# Side-chain changes in a minibinder against a salt-induced outer membrane protein

The target was the salt-induced outer membrane protein from Gammaproteobacteria.

Target sequence: MQHLKLATAIALISTSLSATVNAEEVSEPNWDATAELGFVMTSGNSDTETLNAKFNASTEYTDWKHTLQLEALNSSSNDVSSAERYFAEAQSDRKLSDRAYALGVISWEKDRFSGFDHQTSIALGLGYKAIAEDNMELNFELAPGYRVIEDNNGNNEEDSIIRAAEIFSWKFNETSSLDQFLNTEAGDSNTVTRFGISLTSQVQEALSMKVGYTIKHSSDVPAGADKTDRETSVTLVYKL

Starting binder sequence: MKDELHELFFITLGSVLRKSAENGKMSGIEIFKELMKELIKEYSKYEESKKFAKTLKEFYDAFFN

Modelled complex:
Amino acid sequence: MQHLKLATAIALISTSLSATVNAEEVSEPNWDATAELGFVMTSGNSDTETLNAKFNASTEYTDWKHTLQLEALNSSSNDVSSAERYFAEAQSDRKLSDRAYALGVISWEKDRFSGFDHQTSIALGLGYKAIAEDNMELNFELAPGYRVIEDNNGNNEEDSIIRAAEIFSWKFNETSSLDQFLNTEAGDSNTVTRFGISLTSQVQEALSMKVGYTIKHSSDVPAGADKTDRETSVTLVYKL
Amino acid sequence: MKDELHELFFITLGSVLRKSAENGKMSGIEIFKELMKELIKEYSKYEESKKFAKTLKEFYDAFFN
Repeated sequence: MQHLKLATAIALISTSLSATVNAEEVSEPNWDATAELGFVMTSGNSDTETLNAKFNASTEYTDWKHTLQLEALNSSSNDVSSAERYFAEAQSDRKLSDRAYALGVISWEKDRFSGFDHQTSIALGLGYKAIAEDNMELNFELAPGYRVIEDNNGNNEEDSIIRAAEIFSWKFNETSSLDQFLNTEAGDSNTVTRFGISLTSQVQEALSMKVGYTIKHSSDVPAGADKTDRETSVTLVYKL
Repeated sequence: MKDELHELFFITLGSVLRKSAENGKMSGIEIFKELMKELIKEYSKYEESKKFAKTLKEFYDAFFN
């Protein structure tokens, strides 16, 4: 029941965004968008096997690149939730030179079983394209920022953070790509590091399949929470 | 066992990419299929990942039969 409503909401958002892009294509940049549905094995704060949904959109024109990422994972058995995580992130990049760019990023995460209710971060900084080829990109980012964490008691904690990221993408032929990322948000009260790697292959014109693995590590967690969460997934990726 | 499952993904991915480089003839879809077959094989060896391995096999059979 809850998964059907979530899937319906994701489908409606994807349809609306696609229609908006098509209606404005003549006067606005084109957006590349994907919808994903994956089967995920998780361990750490939640040990479940469940479905994960993801939406990604990006556009690049002249001196700007904008990206949006939405993720939802919800697992329950007999009306008792065993995993509930939502994530949203938007980033804008402004080209400064052939290899340098300025960036602004805002992100939000709710993870019911992480020991915190939600957190929001914003960062502004610089990026560098160490590799910028048609089939291979390697970017490094460094951005000071600010994070607000709301705990389960309604208390807010605010941190100054430094965000550092490495993003690698390799399209090694017309149908297949390898993607890897590493990012860290280091703050006074907690340092959160995420690593991921995945292989994607096109199986039909608009449909690809992805297998991947991600790790999230938090340096400081509430009593009873695990510092490390892992996900291994197989995912269907639909190009909108 | 969690760390070992994580290492299995990396080891398997690295092995398939190395095999592709040595053979020189693998297309992208062949690399992906090989990775899936090896992940199915390796994850089937552990109770913590048997269900995931079964799901991988169902996806493989559905699209590559």

All structures and outcomes described here were predicted by a model, and none was measured.

Round 1. The starting design, as the first baseline, received L13->M/S27->P/F59->R/F63->I. Binder L13 and S27 only grazed target I197 and N173, respectively. In helix 3, F59 and F63 together covered target V203, L207, M209, V234 and L236. The predicted effect was negative, and the model could not place the variant reliably. A charged arginine probably suited this hydrophobic patch poorly, although the four changes could not be judged separately.

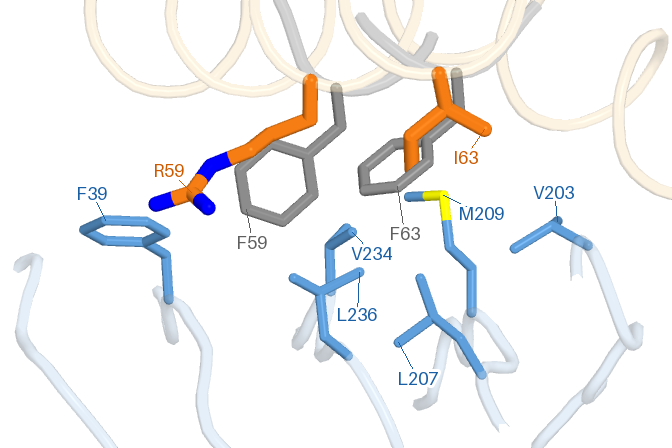
F63->I and F59->R are shown near target V203, M209, V234 and L236, with old side chains gray, new ones orange and target residues blue. The close-ups each come from a single predicted structure, whose polar contacts are dashed; the text counts only contacts that most of the models share.

Round 2. The next changes were D3->Q/I31->M/M36->L/K51->H. Binder D3 formed a salt bridge with target R230, while I31 brushed target L199, M36 lay against target M209, and K51 met target E49. This variant was expected to be a weaker binder, and its position on the target was uncertain. Removing two charges that complemented the target may have contributed.

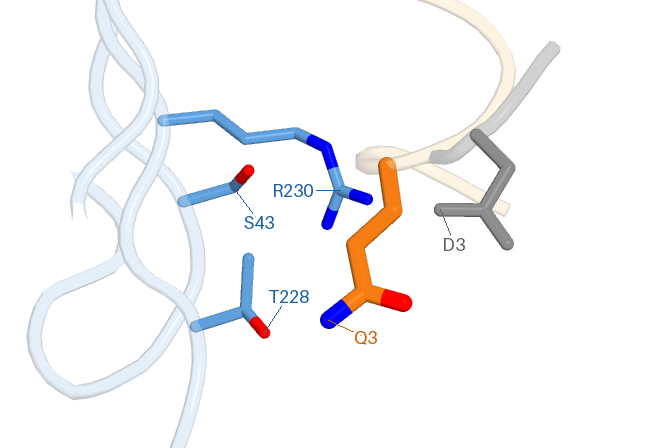
D3->Q is shown with target S43, T228 and R230.

Round 3. L13->V was tried alone, at the helix 1 position that lightly touched target I197. It was computed to be unfavorable, and no dependable binding mode emerged. Valine is shorter than leucine, and its beta branch suits helices less well, so lost reach or a less stable helix could have been responsible.

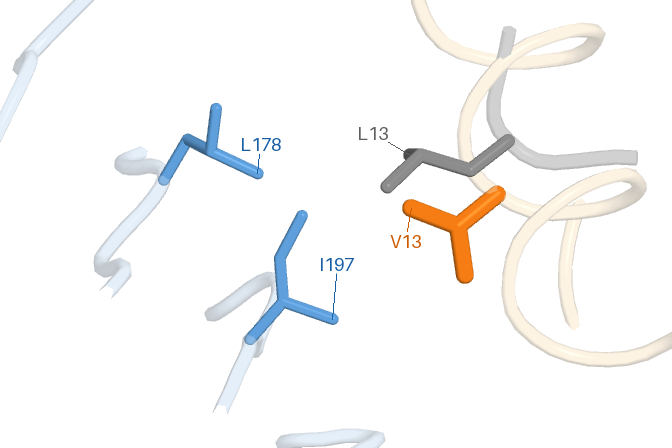
L13->V is shown with target L178 and I197.

Round 4. In helix 2, L35->M replaced a leucine resting on target L199 and V211. The change was predicted to be neutral and was not kept. M35 retained only the V211 contact. Elsewhere, the backbone of binder G28 gained hydrogen bonds to target T175 and S201, while binder F32 and M36 lost some packing. These gains and losses may have cancelled.

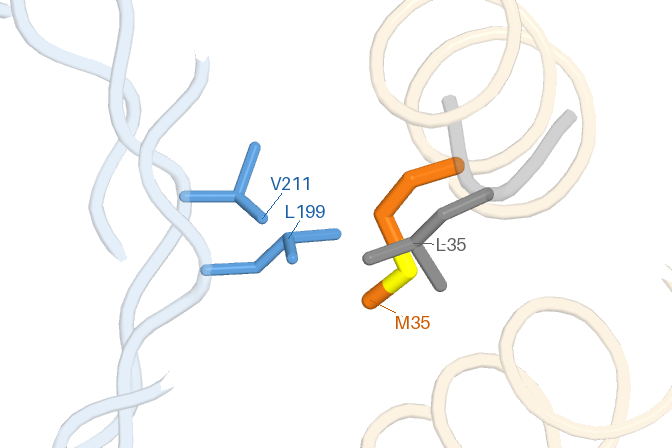
L35->M is shown with target L199 and V211.

Round 5. G28->A/I31->M/F59->Y/F63->R altered helices 2 and 3. Binder G28 lay close to target F172, N173 and S176, I31 grazed target L199, and both phenylalanines contacted target M209 and L236. The set was predicted to be deleterious and gave no trustworthy complex. Adding a hydroxyl and a charge to the hydrophobic patch was one plausible cause, and crowding at the former glycine was another.

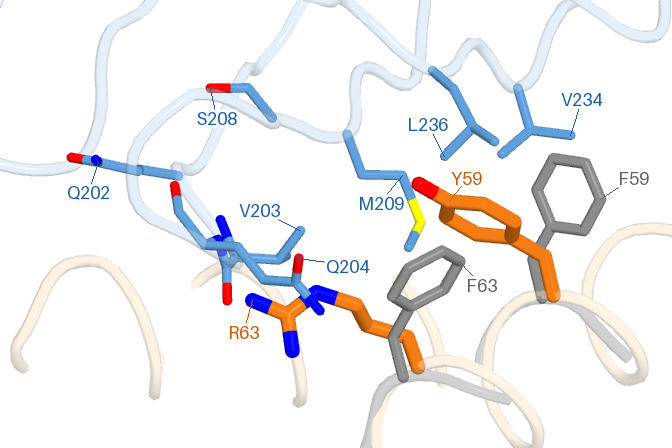
F59->Y and F63->R are overlaid on the baseline pose, near target V203, M209, V234 and L236.

Round 6. K2->Y/F9->T/L56->V came next. Binder K2 touched target S43, F9 covered target I197, V211, G212 and Y213, and L56 sat on target V234. The computed effect was negative, with the binder's placement unresolved. Two smaller, beta-branched residues may have weakened both the packing and the helices, but no change was isolated.

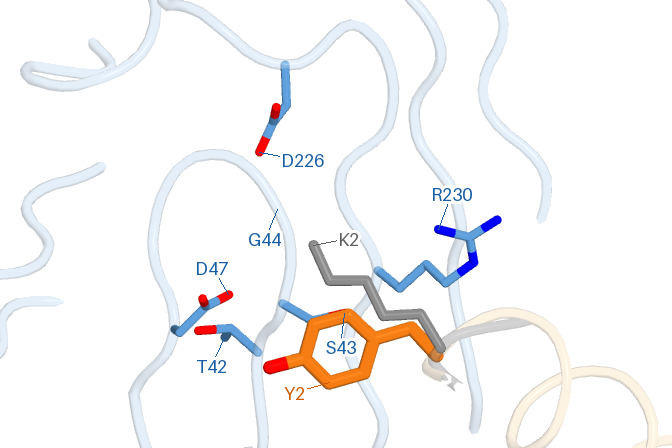
K2->Y is overlaid on the baseline pose, near target S43, D47 and R230.

Round 7. K2->R exchanged the lysine in the N-terminal loop, beside target S43, for another basic residue. The change was predicted to be beneficial, and the variant became the baseline. R2 kept the S43 contact and added a salt bridge with target D47. Arginine's longer reach and broad guanidinium group probably made that carboxylate easier to engage.

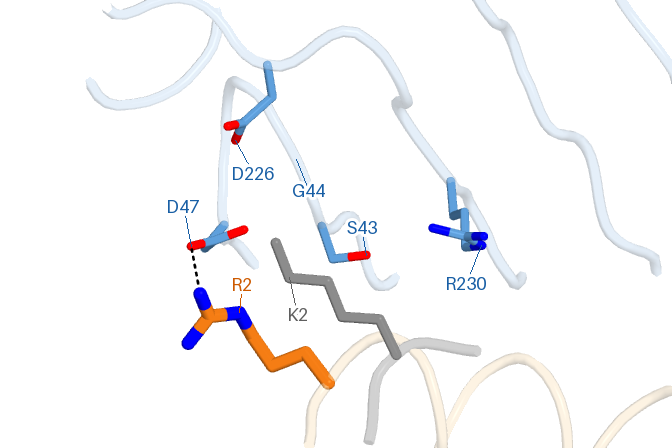
K2->R is shown with target S43, G44 and D47.

Round 8. The new baseline received F10->W/L13->I/S49->K/F59->H. Binder F10 lay against target F195, I197 and Y213, L13 against target I197, S49 against target M41, and F59 against target M209, V234 and L236. The combination was computed to be strongly unfavorable, and its contacts could not be assigned. Extra bulk at position 10, branching at 13 or polarity at 59 could each have disturbed the fit.

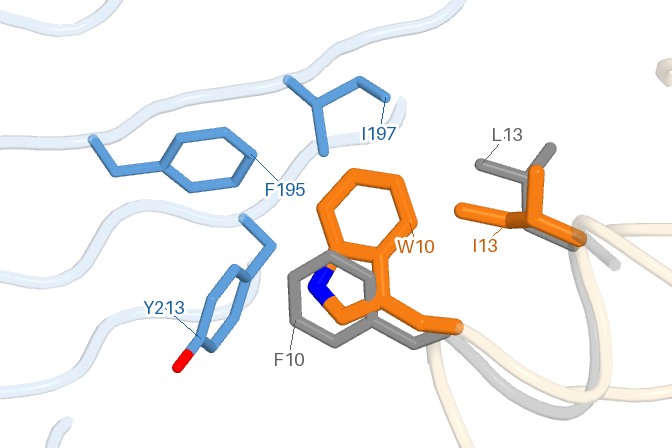
F10->W and L13->I are overlaid on the baseline pose, near target F195, I197 and Y213.

Round 9. F10->K/L35->F/E48->D/F59->K replaced the same two phenylalanines, along with binder L35, which touched target L199 and V211, and E48, which skimmed target M41 and E49. A much weaker binder was predicted, with no reliable orientation. The lysines likely contributed, since burying a charge against nonpolar side chains is costly.

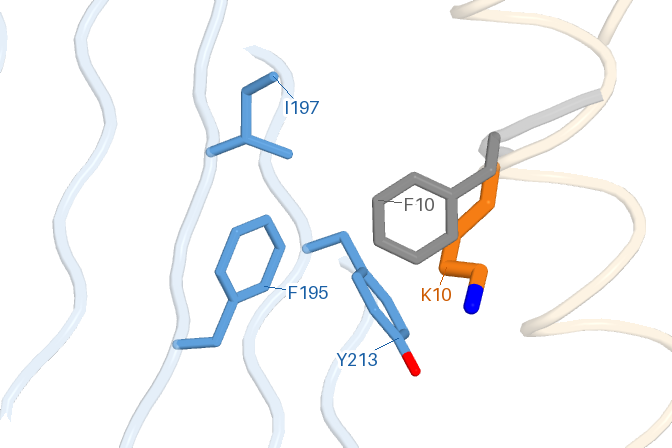
F10->K is shown with target F195, I197 and Y213.

Round 10. I29->Y changed a residue near the start of helix 2 that had glancing contacts with target N173, S176, S201 and Q202. The predicted effect was strongly negative. Y29 brushed only S201 and Q202, so in this setting the larger ring apparently found no useful packing. Such small differences in contact did not explain the size of the decline.

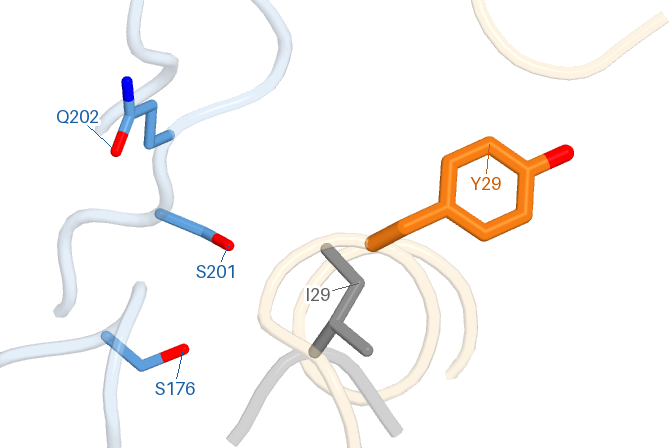
I29->Y is shown with target S176, S201 and Q202.

Round 11. H6->L was made in helix 1. In this baseline, the histidine nestled among target M41, T42, S43, Y213, R230, E231 and T232, hydrogen bonding to S43 and T232. Leucine was predicted to be highly deleterious, and the model found no convincing complex. Its side chain cannot form hydrogen bonds, which probably made it a poor match for this largely polar site.

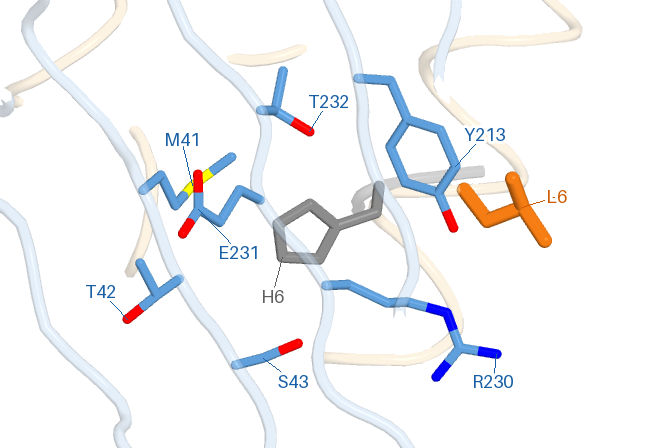
H6->L is overlaid on the baseline pose, near target S43, Y213, R230 and T232.

Round 12. F9->M replaced the helix 1 ring lying over target V211, G212, Y213 and T232. The variant was expected to bind much more weakly and could not be positioned with confidence. Hydrophobic character alone seemed insufficient here. An unbranched, flexible methionine may have filled the space above G212 poorly.

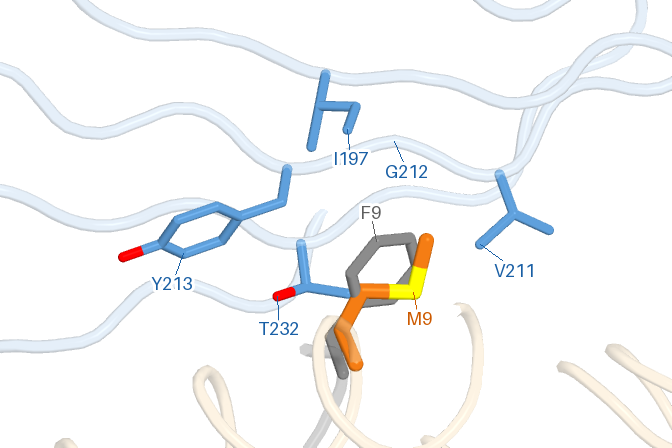
F9->M is shown with target V211, G212, Y213 and T232.

Round 13. F9->L/F10->L/I29->Y altered the two helix 1 rings that shared target Y213, along with the isoleucine near target S201 and Q202. This set was computed to be very unfavorable. L9 kept the partners of F9, but L10 lost target F195 and I197, and Y29 merely grazed target V203. Target L199 gained contact with binder L13 but lost binder F32 and L35. Because I29->Y had been very unfavorable alone, the decline could not be assigned to the leucines.

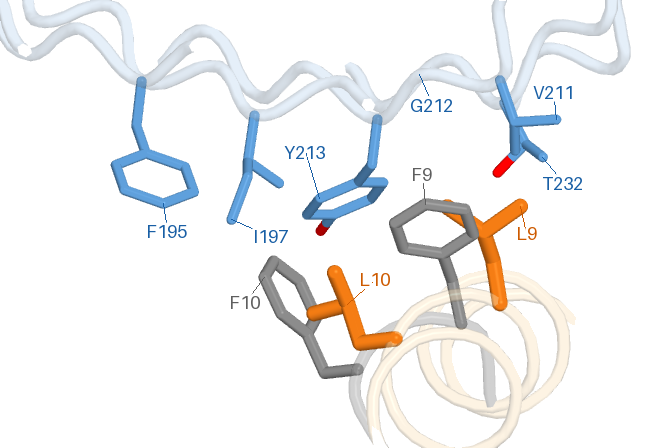
F9->L and F10->L are shown with target F195, I197, V211 and Y213.

Round 14. In helix 3, T55->W replaced a threonine that leaned on target F39. The predicted effect was sharply negative, and no credible binding mode remained. The rigid indole may have been too bulky for the space beside F39.

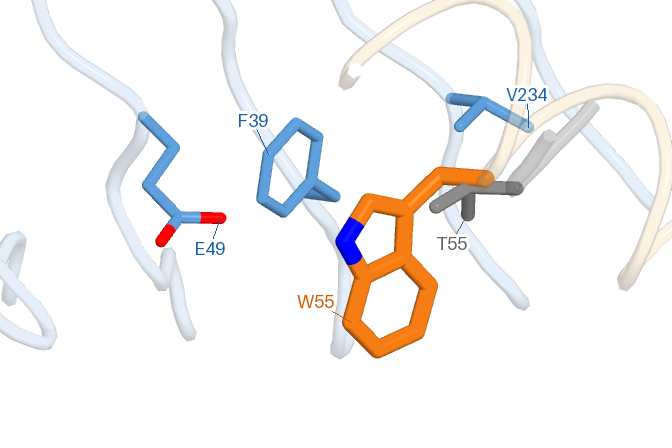
T55->W is shown with target F39, E49 and V234.

Round 15. A21->L/I29->Y/F32->M/T55->K spanned all three helices. Binder A21 had no lasting target contact, I29 had only light ones, F32 covered target L199 to S201 and M209 to V211, and T55 touched target F39. The variant was expected to be a much stronger binder and became the baseline. The binder shifted on the target. L21 now reached target W170 and F172, while Y29 met target V203 and formed a backbone-to-backbone hydrogen bond with target Q202. M32 settled on target S201, V203, M209 and V211, and K55 brushed target E49. Binder L17 also gained target F172, although D3 and H6 lost some packing. Covering the target's aromatic patch plausibly helped, and the shift may have accommodated the previously unfavorable tyrosine, but no single change could be credited.

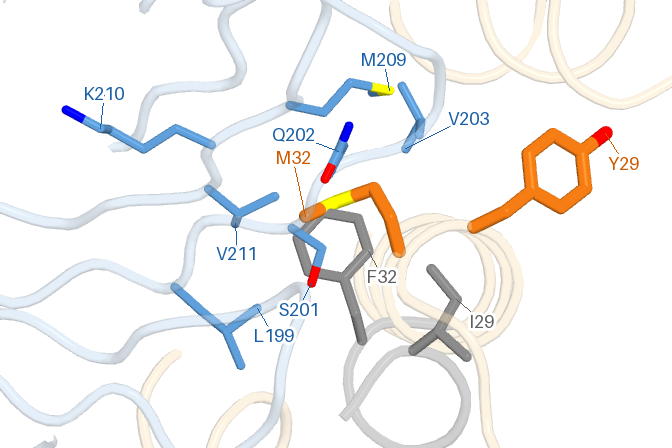
F32->M and I29->Y are shown with target S201, Q202, V203, M209 and V211.

Round 16. K25->G removed a side chain with no persistent target contact from the loop between helices 1 and 2. It was predicted to be severely deleterious. G25 had no stable partner either, but binder L17 lost target F172, and L21 lost both W170 and F172. New contacts near the binder's N-terminus, including a salt bridge from R2 to target E49, did not compensate. Glycine may have loosened a loop that held helix 1 against the aromatic patch.

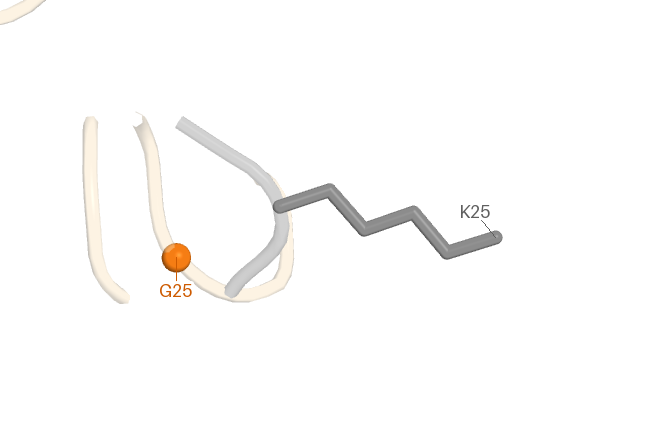
K25->G is shown with the old binder overlaid on the new pose and no target residue near enough to draw.

Round 17. F9->L/F10->L/F59->L exchanged three rings for leucines. Binder F9 lay over target V211, G212, Y213 and T232, F10 over target F195, I197 and Y213, and F59 over target M209 and L236. The predicted effect was positive, and all three changes were carried forward. L9 kept the same partners, L10 retained only Y213, and L59 touched target F39 and L236. Binder D3 regained packing with target R230, as did H6 with target M41 and T42, although binder Y43 lost its hydrogen bond to target T232. Smaller nonpolar side chains may have let the shifted binder seat better. Both the baseline and the accompanying change differed from round 13, so the cause of the reversal remained open.

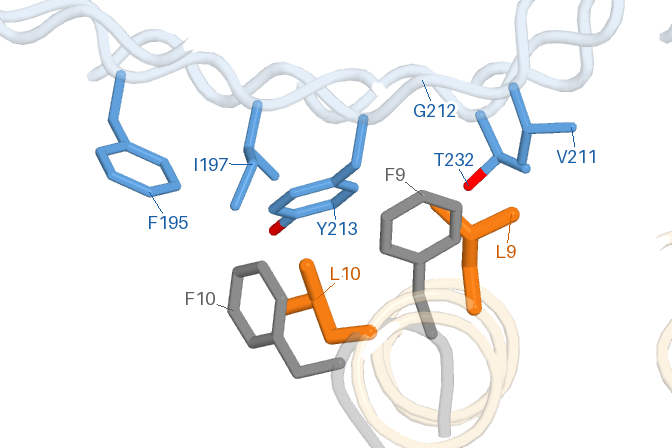
F9->L and F10->L are shown with target F195, I197, V211, Y213 and T232.

Round 18. S27->T added a methyl group to a loop residue in faint contact with target N173 and T175. The change was predicted to be neutral, and the baseline stood. T27 made the same faint contacts, suggesting that the methyl had little to interact with.

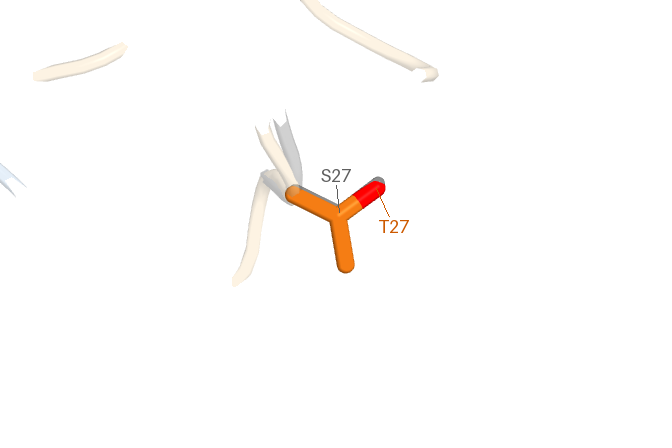
S27->T is shown with no target residue near enough to draw.

The best design came from round 17 and was predicted to be a much stronger binder than the start. It carried K2->R/F9->L/F10->L/A21->L/I29->Y/F32->M/T55->K/F59->L.

Final binder sequence: MRDELHELLLITLGSVLRKSLENGKMSGYEIMKELMKELIKEYSKYEESKKFAKKLKELYDAFFN

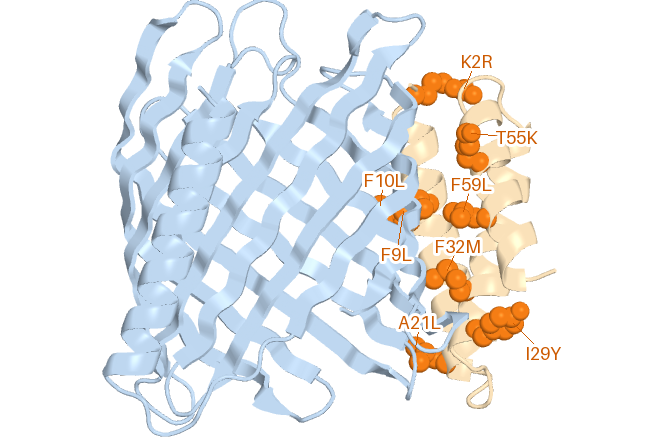
The final complex is shown with the target pale blue, the binder pale orange and the side chains that differ from the start as orange spheres.

The predictions favored broad hydrophobic coverage of the target's strands. Binder L9, L13, I31, M32, L35 and M36 covered the region around target L199, M209 and V211. Binder L17 and L21 extended this surface to target F172 and W170, while F52, L56, L59, F63 and F64 spanned target F39, V234, L236 and V203. Rings were not essential at binder positions 9, 10 and 59, where leucines were favored as a set. Tyrosine at position 29 entered successfully only with the other changes that shifted the pose.

At the polar end of the site, the predictions favored histidine at binder position 6 for hydrogen bonds to target S43 and T232, with D3 retained opposite target R230. Arginine was preferred to lysine at position 2, although its salt bridge with target D47 was absent from the final model. The predictions argued against valine at binder position 13, methionine at 9, tryptophan at 55 and glycine at loop position 25. Combinations that placed charged or polar groups at positions 9, 10, 59 or 63 were also consistently disfavored.